The target is a bacterial endonuclease/exonuclease/phosphatase family protein.

Target sequence: MKYRRAAEKTLIKELDWKDDGLQLFLPCRINDSFNLVAVWTKQANSPNFRYIGQFWKYLQLHKERIKNEKTVVCGDFNSNVIWDEWDRWWNHSDVVRELGEINISSIYHKLYGEEQGKETMPTLFMQRKRAKSYHIDYAFAPGNMFKKGKTLIRVGDPGTWLEHSDNMPVIFKITC

Starting minibinder sequence: MKKEKDSFIVIFKVPKDGDKDDSEDNKEFKIIISSVDADDDSGITDDERMDEAFEEVEENIKSL

Here is the predicted structure of the unmutated complex.
Amino acid sequence: MKYRRAAEKTLIKELDWKDDGLQLFLPCRINDSFNLVAVWTKQANSPNFRYIGQFWKYLQLHKERIKNEKTVVCGDFNSNVIWDEWDRWWNHSDVVRELGEINISSIYHKLYGEEQGKETMPTLFMQRKRAKSYHIDYAFAPGNMFKKGKTLIRVGDPGTWLEHSDNMPVIFKITC
Amino acid sequence: MKKEKDSFIVIFKVPKDGDKDDSEDNKEFKIIISSVDADDDSGITDDERMDEAFEEVEENIKSL
């Protein structure tokens, strides 16, 4: 297995945030400039607080730190508002609302002006089927890391990427 | 006096359709981060940087 490290002058330090048994989150410090929390909810599901509910619990643990330290949260949330349920308080929409209350917004949704649940660019095509497409990967960033004309996000086009994976790469640029 | 701010390009790439593979590699979530200095004068546009990032993803997948 081979990994590409970031280009010049990028230092990544894993942070020692308490996780209370949640194993889907990797908080990192980037160049001593901002925090990035890698989110990966697929493999640690529980019947209660599954998928987005795991991130909702993580957010409760660290909301004040995330609010007060420049923190980007990105990765595979395996979630979309189309799966909100009436009988829970840890829905995708609850997460988006709570992040918004601490001035943290989806880069994709802000830049493209699209609503949660109505995204035009899927990040997953189940079984590589174009008809089974979903948007489940996100980058959430605080407002002070957006810069007009400099903040970007791109989702890999399935015409290019579907032959390689059922997941599209997501690439974003932010200012710190 | 305000410092000029660096920019960061972040790629988050997910593994190929290997969710049936029980190897430890299938549990990895790969994030690639590069920085662009605030005083960069290379002439490389943001669109070119994004194109380079997508090329890097492709090379990373092929090497796996």

All structures and binding outcomes described here were predicted by computation, and none was measured in an experiment.

## Variant 1: E58A

E58A was predicted to be neutral relative to the template, meaning the best design so far, here the starting sequence. On the binder's helix, E58 had rested against target W161, which the shorter alanine hardly reached. A salt bridge between binder D37 and target K9 also disappeared, and the substitution was not kept.

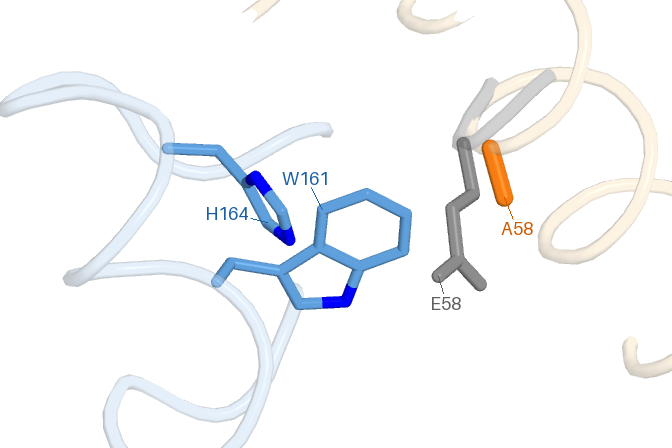
E58A is shown near target W161 and H164, with the old side chain gray, the new one orange and target residues blue. In every panel, a dashed line is a polar contact in that particular model; the text counts only contacts that most of the models share.

## Variant 2: E58L

At the same position, E58L was computed to be favorable. Leucine kept the contact with target W161 and added T160, although binder I61 lost touch with W161. Since alanine had made no difference, the gain probably came from placing a larger nonpolar side chain beside the tryptophan rather than from removing the charge. This variant became the template.

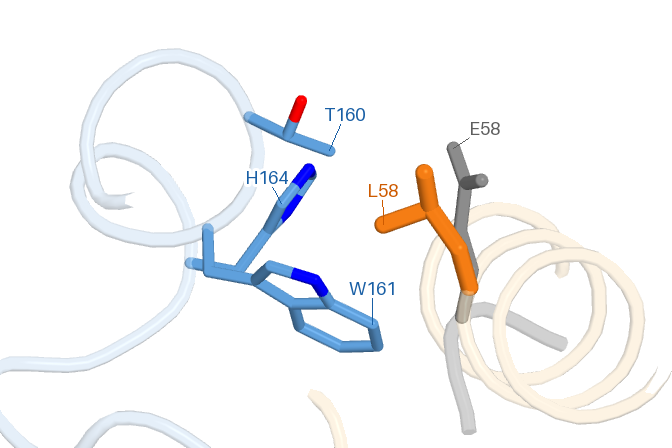
E58L is shown with target T160, W161 and H164.

## Variant 3: F12M

F12M, in the binder's first strand, was predicted to be tolerated, without improving on the template. F12 had occupied a pocket formed by target C74, G75, D137, Y138, A139, V170 and F172. Methionine reached all but A139 and preserved the backbone hydrogen bond to V170, suggesting that a flexible hydrophobic chain could stand in for the ring.

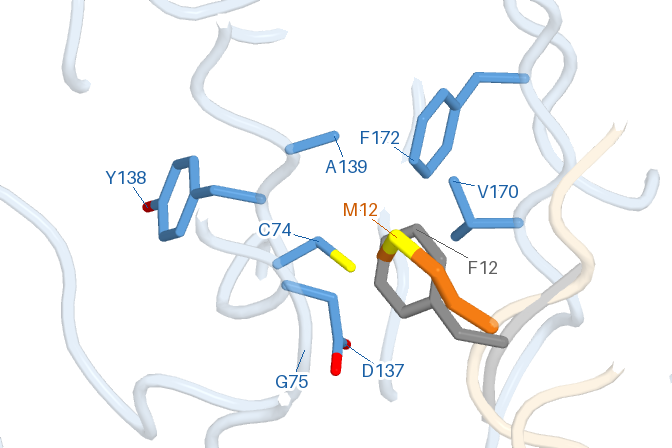
F12M appears among target C74, G75, D137, Y138, A139, V170 and F172.

## Variant 4: I33E

The second-strand substitution I33E was predicted to be severely damaging and was rejected. Isoleucine had nestled against target T10 and I30, whereas glutamate only grazed K9, T10 and N31, and the binder shifted on the target. Burying a carboxylate is costly, which may explain why it could not take over this nonpolar contact.

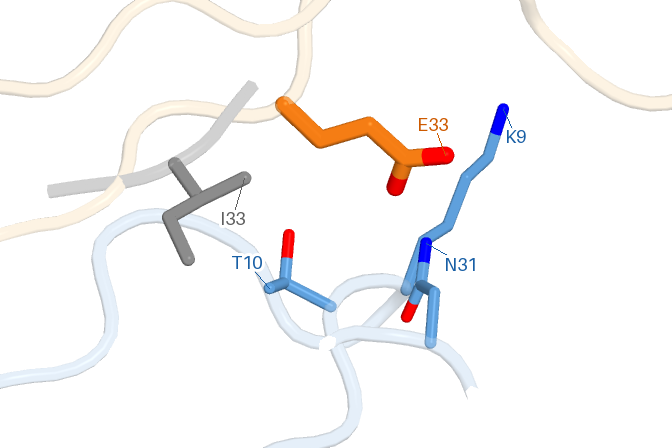
I33E is shown with target K9, T10 and N31, the old binder superimposed on the new pose.

## Variant 5: V57M

V57M was expected to hurt binding, so valine stayed. This helix position touched target W161 with either side chain, and methionine also reached P169. The contacts do not explain the setback, but they show that touching more of the target need not improve a design.

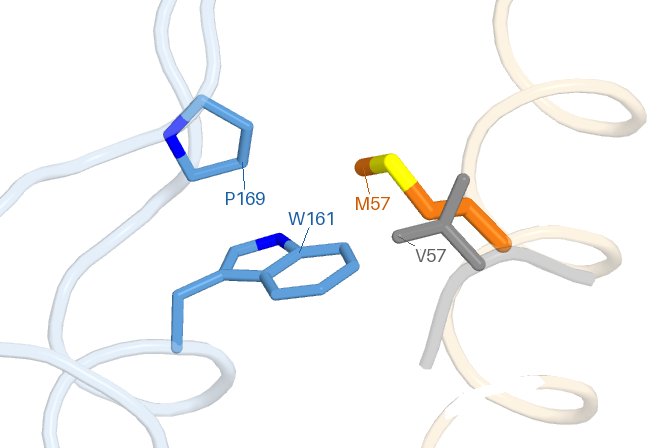
V57M is shown beside target W161 and P169.

## Variant 6: K62H

Near the end of the helix, K62H was computed to be neutral. Lysine had leaned on target H164, while histidine found no lasting partner. That contact therefore seemed dispensable, and the template was unchanged.

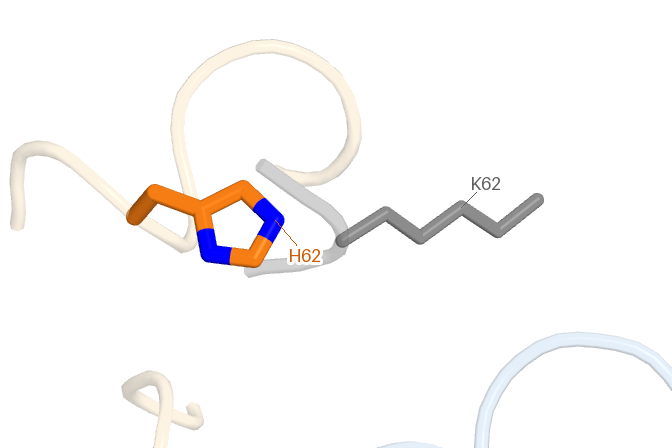
K62H is shown with the old binder overlaid on the new pose and no target residue near enough to draw.

## Variant 7: S7E

S7E was expected to neither help nor hurt, and was not adopted. In the first strand, serine had touched target K173 and hydrogen-bonded to T175. Glutamate touched both and exchanged the hydrogen bond for a salt bridge with K173, apparently an even trade.

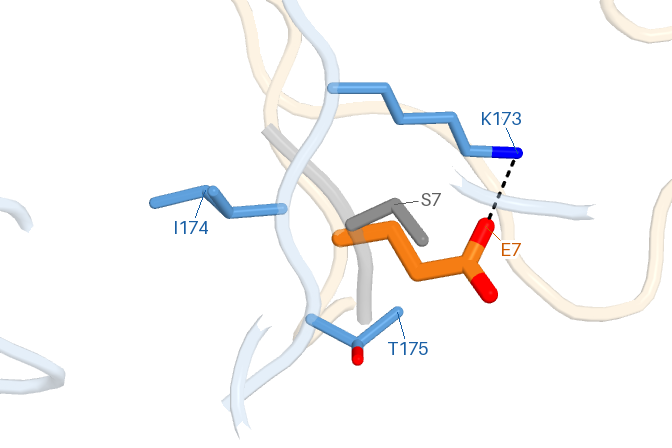
S7E appears with target K173, I174 and T175.

## Variant 8: N26D

The loop substitution N26D was predicted to make no appreciable difference. Neither asparagine nor aspartate engaged the target consistently, so the added charge probably had little to act on. The template kept N26.

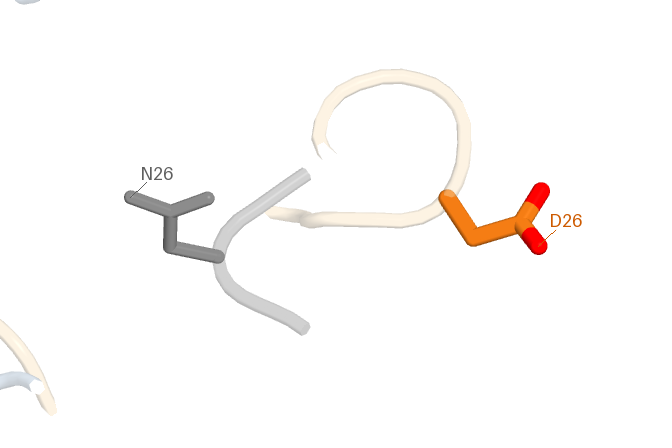
N26D is shown with the old binder placed on the new pose and no target residue in drawing range.

## Variant 9: I44Q

I44Q, in the loop before the helix, was computed to be neutral and was left out. Neither residue held a stable contact with the target, consistent with a position indifferent to this change in polarity.

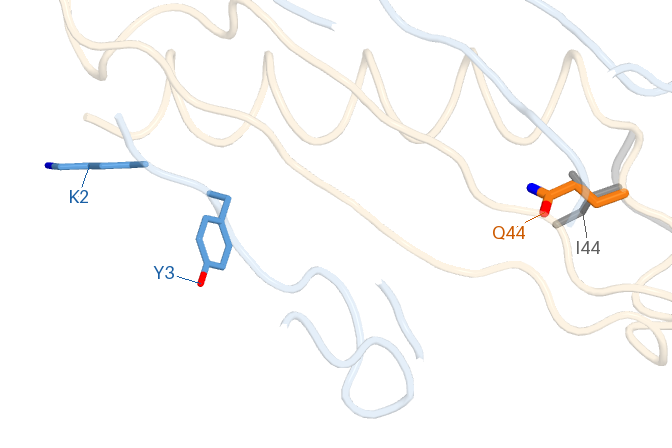
I44Q is shown with target K2 and Y3.

## Variant 10: D46L

On the helix, D46L was computed to be unfavorable. Aspartate had lain against target L152 and K173, forming a salt bridge with the latter. Leucine kept both neighbors and added K150, but could not pair with either lysine's charge. Losing the salt bridge probably outweighed the extra packing, and D46 was retained.

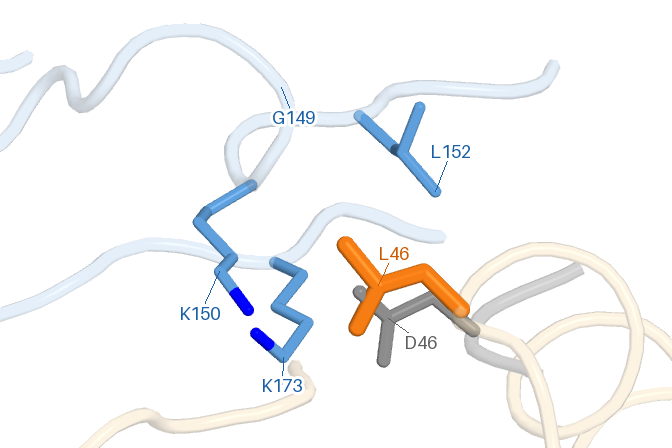
D46L appears with target G149, K150, L152 and K173.

## Variant 11: D47S

One residue further along, D47S was predicted to be tolerated, with no gain to carry forward. Serine gave up the salt bridge and packing with target R154, but kept the backbone hydrogen bond and made another hydrogen bond to that arginine. This replacement polar contact may have made up for the lost charge.

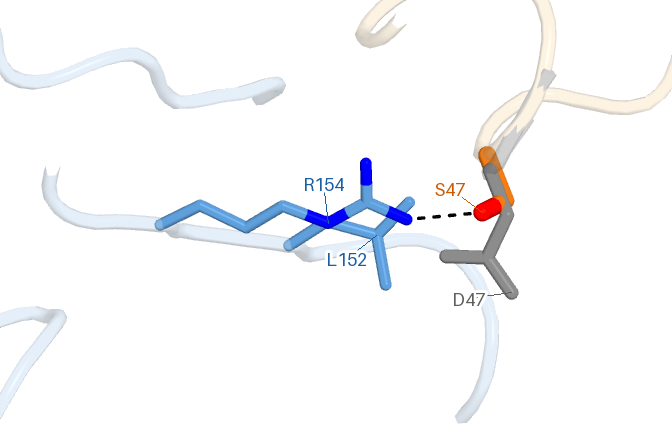
D47S is shown beside target L152 and R154.

## Variant 12: E28K

The charge reversal E28K was expected to leave binding much as it was. Glutamate at this second-strand position had no regular partner, whereas lysine lay against target W40. The new contact seemed to add little, and the template stood.

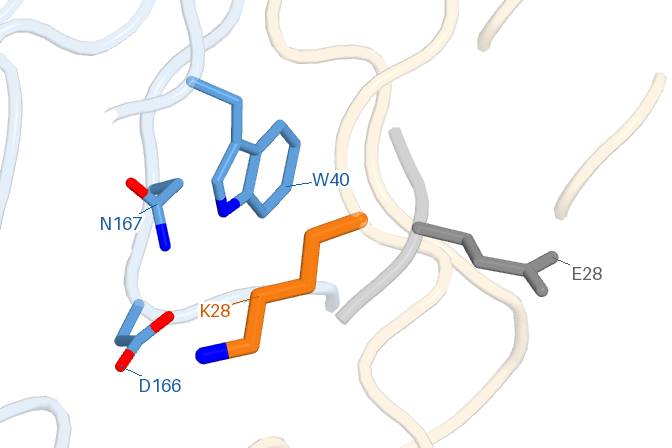
E28K is shown with target W40, D166 and N167.

## Variant 13: I9R

I9R was predicted to be damaging and was discarded. From the first strand, isoleucine had packed against target I171 and K173, while arginine merely brushed F172 and K173. Binder D46 also lost its packing against K173. A compact hydrophobic residue plausibly suited this spot better than a long, positive one next to a target lysine.

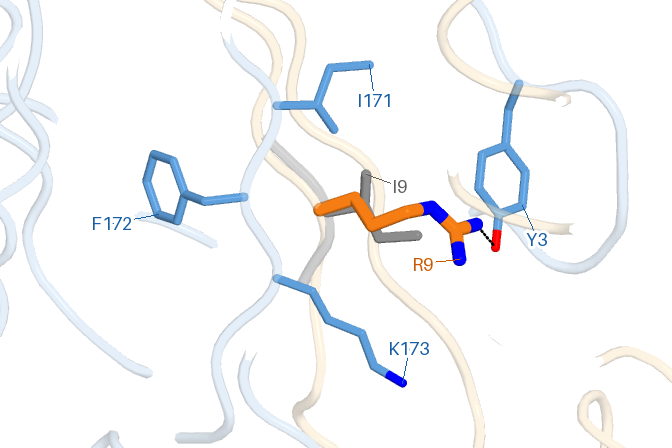
I9R appears with target Y3, I171, F172 and K173.

## Variant 14: K5N

At the start of the first strand, K5N was computed to be neutral. Asparagine preserved lysine's contact with target T175 and added C176. The positive charge appeared unnecessary here, but without an improvement the template kept K5.

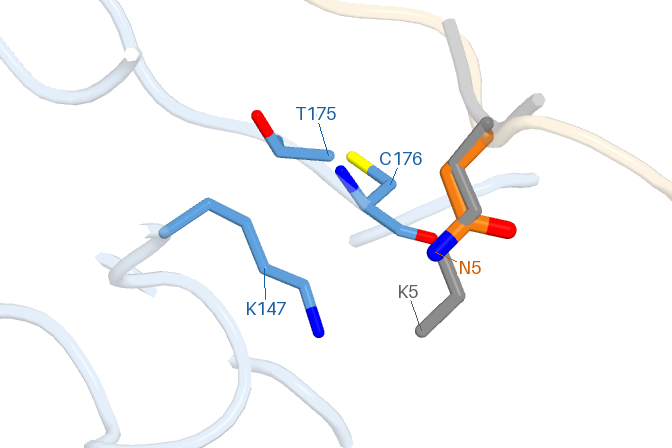
K5N is shown with target K147, T175 and C176.

## Variant 15: F12Y

F12Y was predicted to be highly advantageous, and this variant, which also carried E58L, became the template. Phenylalanine had filled the pocket around target C74, G75, Y138 and F172. Tyrosine left it altogether, gave up the backbone hydrogen bond to target V170 and settled against P169.

The binder's first strand now paired with the target in a register shifted by one residue. Backbone hydrogen bonds to target C176, I174, F172 and V170, made in the starting design by binder D6, F8, V10 and F12, came instead from K5, S7, I9 and I11. Binder I11 took over the contacts with target C74 and G75, and binder E4 gained a salt bridge with target K147 along with packing against T175 and C176.

One possible reason is that the pocket accepted nonpolar phenylalanine or methionine but had no place for tyrosine's hydroxyl, tipping the strand into another alignment. The benefit probably arose from that wider rearrangement more than from tyrosine's own contact.

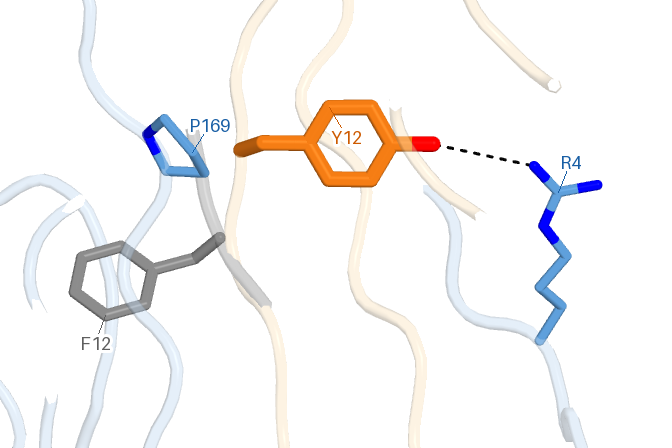
F12Y is shown with target R4 and P169, the old binder superimposed on the new pose.

## Variant 16: I31V

Against the new template, I31V was predicted to be tolerated but no better, and was not kept. Like isoleucine, valine touched target Y3 and made backbone hydrogen bonds with target K2 and R4. Both are β-branched residues that suit strands, and the missing methyl group seemed unimportant.

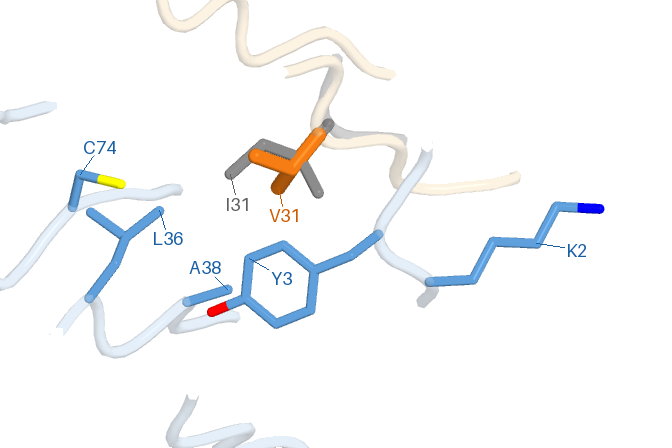
I31V appears with target K2, Y3, L36, A38 and C74.

## Variant 17: S7T

S7T was expected to have little effect. Threonine maintained the first strand's backbone hydrogen bond to target I174 and added a contact with F34, while binder I9 lost its packing against I174. These small changes may have offset each other, and serine remained.

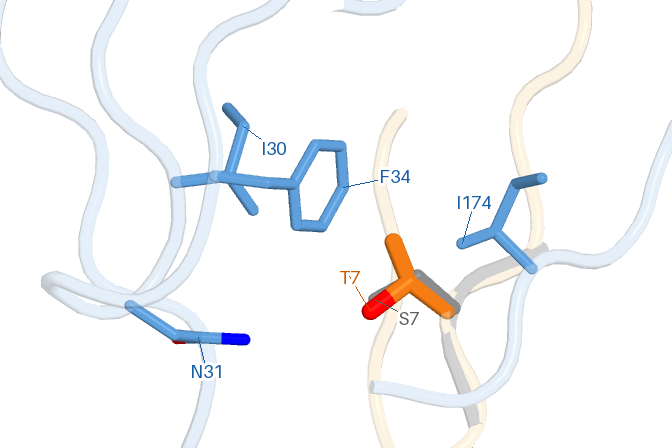
S7T is shown with target I30, N31, F34 and I174.

## Variant 18: K27H

In the second strand, K27H was computed to be strongly unfavorable. Lysine had formed a salt bridge with target D166 and a hydrogen bond to N167. With histidine the binder repositioned, the backbone of residue 27 paired with target C176, and binder E4 lost its salt bridge to target K147. Being shorter and mostly uncharged, histidine probably could not replace lysine as an anchor. The template kept K27.

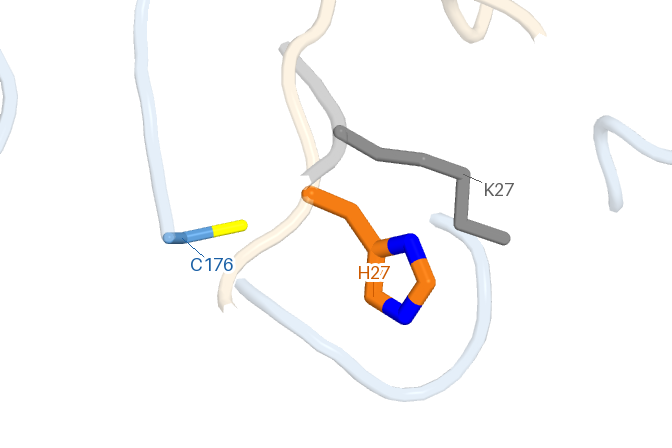
K27H is shown with target C176, the old binder overlaid on the new pose.

## Variant 19: I11M

I11M was predicted to be neutral and was not carried forward. Methionine retained the packing against target C74 and G75 and the backbone hydrogen bond to V170, and also packed against V170. Binder I9 meanwhile lost contact with target L36. As with F12M in the earlier register, this pocket seemed to accept more than one hydrophobic shape.

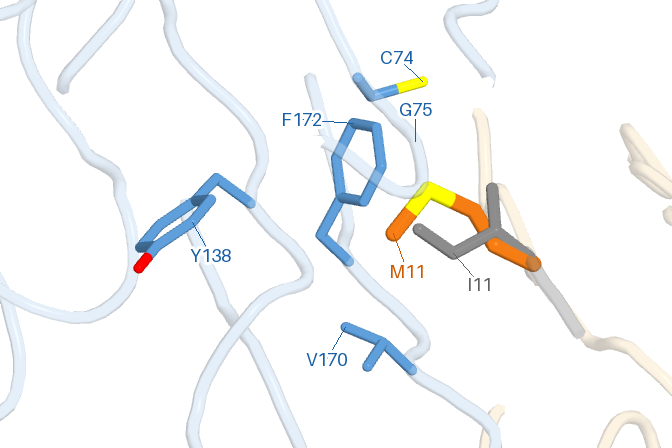
I11M appears among target C74, G75, Y138, V170 and F172.

## What the predictions favor

The best design overall was E58L/F12Y, which had a confidently modelled interface and was predicted to bind far better than the starting design.

Final sequence: MKKEKDSFIVIYKVPKDGDKDDSEDNKEFKIIISSVDADDDSGITDDERMDEAFEEVLENIKSL

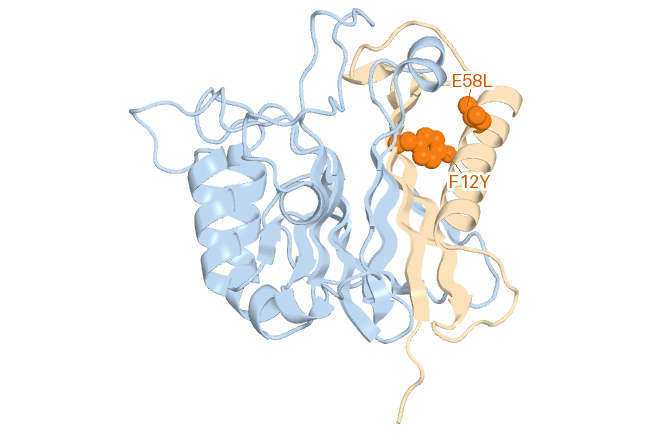
The whole final complex is shown with the target pale blue, the binder pale orange and the E58L/F12Y side chains as orange spheres.

The predictions favored a binder that paired its first strand with target V170 to C176 and its second with target K2 to A6. Hydrophobic side chains accompanied this pairing: binder I9 against target L36, F172 and I174, binder I11 against target C74 and G75, and binder I33 against target T10, I12 and I30. Methionine served equally at position 11, as did valine at 31. Tyrosine was preferred at 12, where it lay outside the pocket, against target P169.

On the helix, binder F54, V57, L58 and I61 covered target W161, with leucine preferred over glutamate or alanine at 58 and valine over methionine at 57. Around these nonpolar patches, the predictions favored lysine at binder position 27 facing target D166, and aspartate at 46 facing target K173. Binder positions 5, 7, 26, 28, 44, 47 and 62 accepted the substitutions tried without benefiting from them.

The changes to avoid were those that put charge on the hydrophobic strand contacts (I33E, I9R), removed either of those two salt bridges (K27H, D46L), or lengthened the side chain at 57 (V57M). All but K27H were tried before the first strand changed register, so they apply to the final design with less certainty, especially at I9, whose target neighbors changed.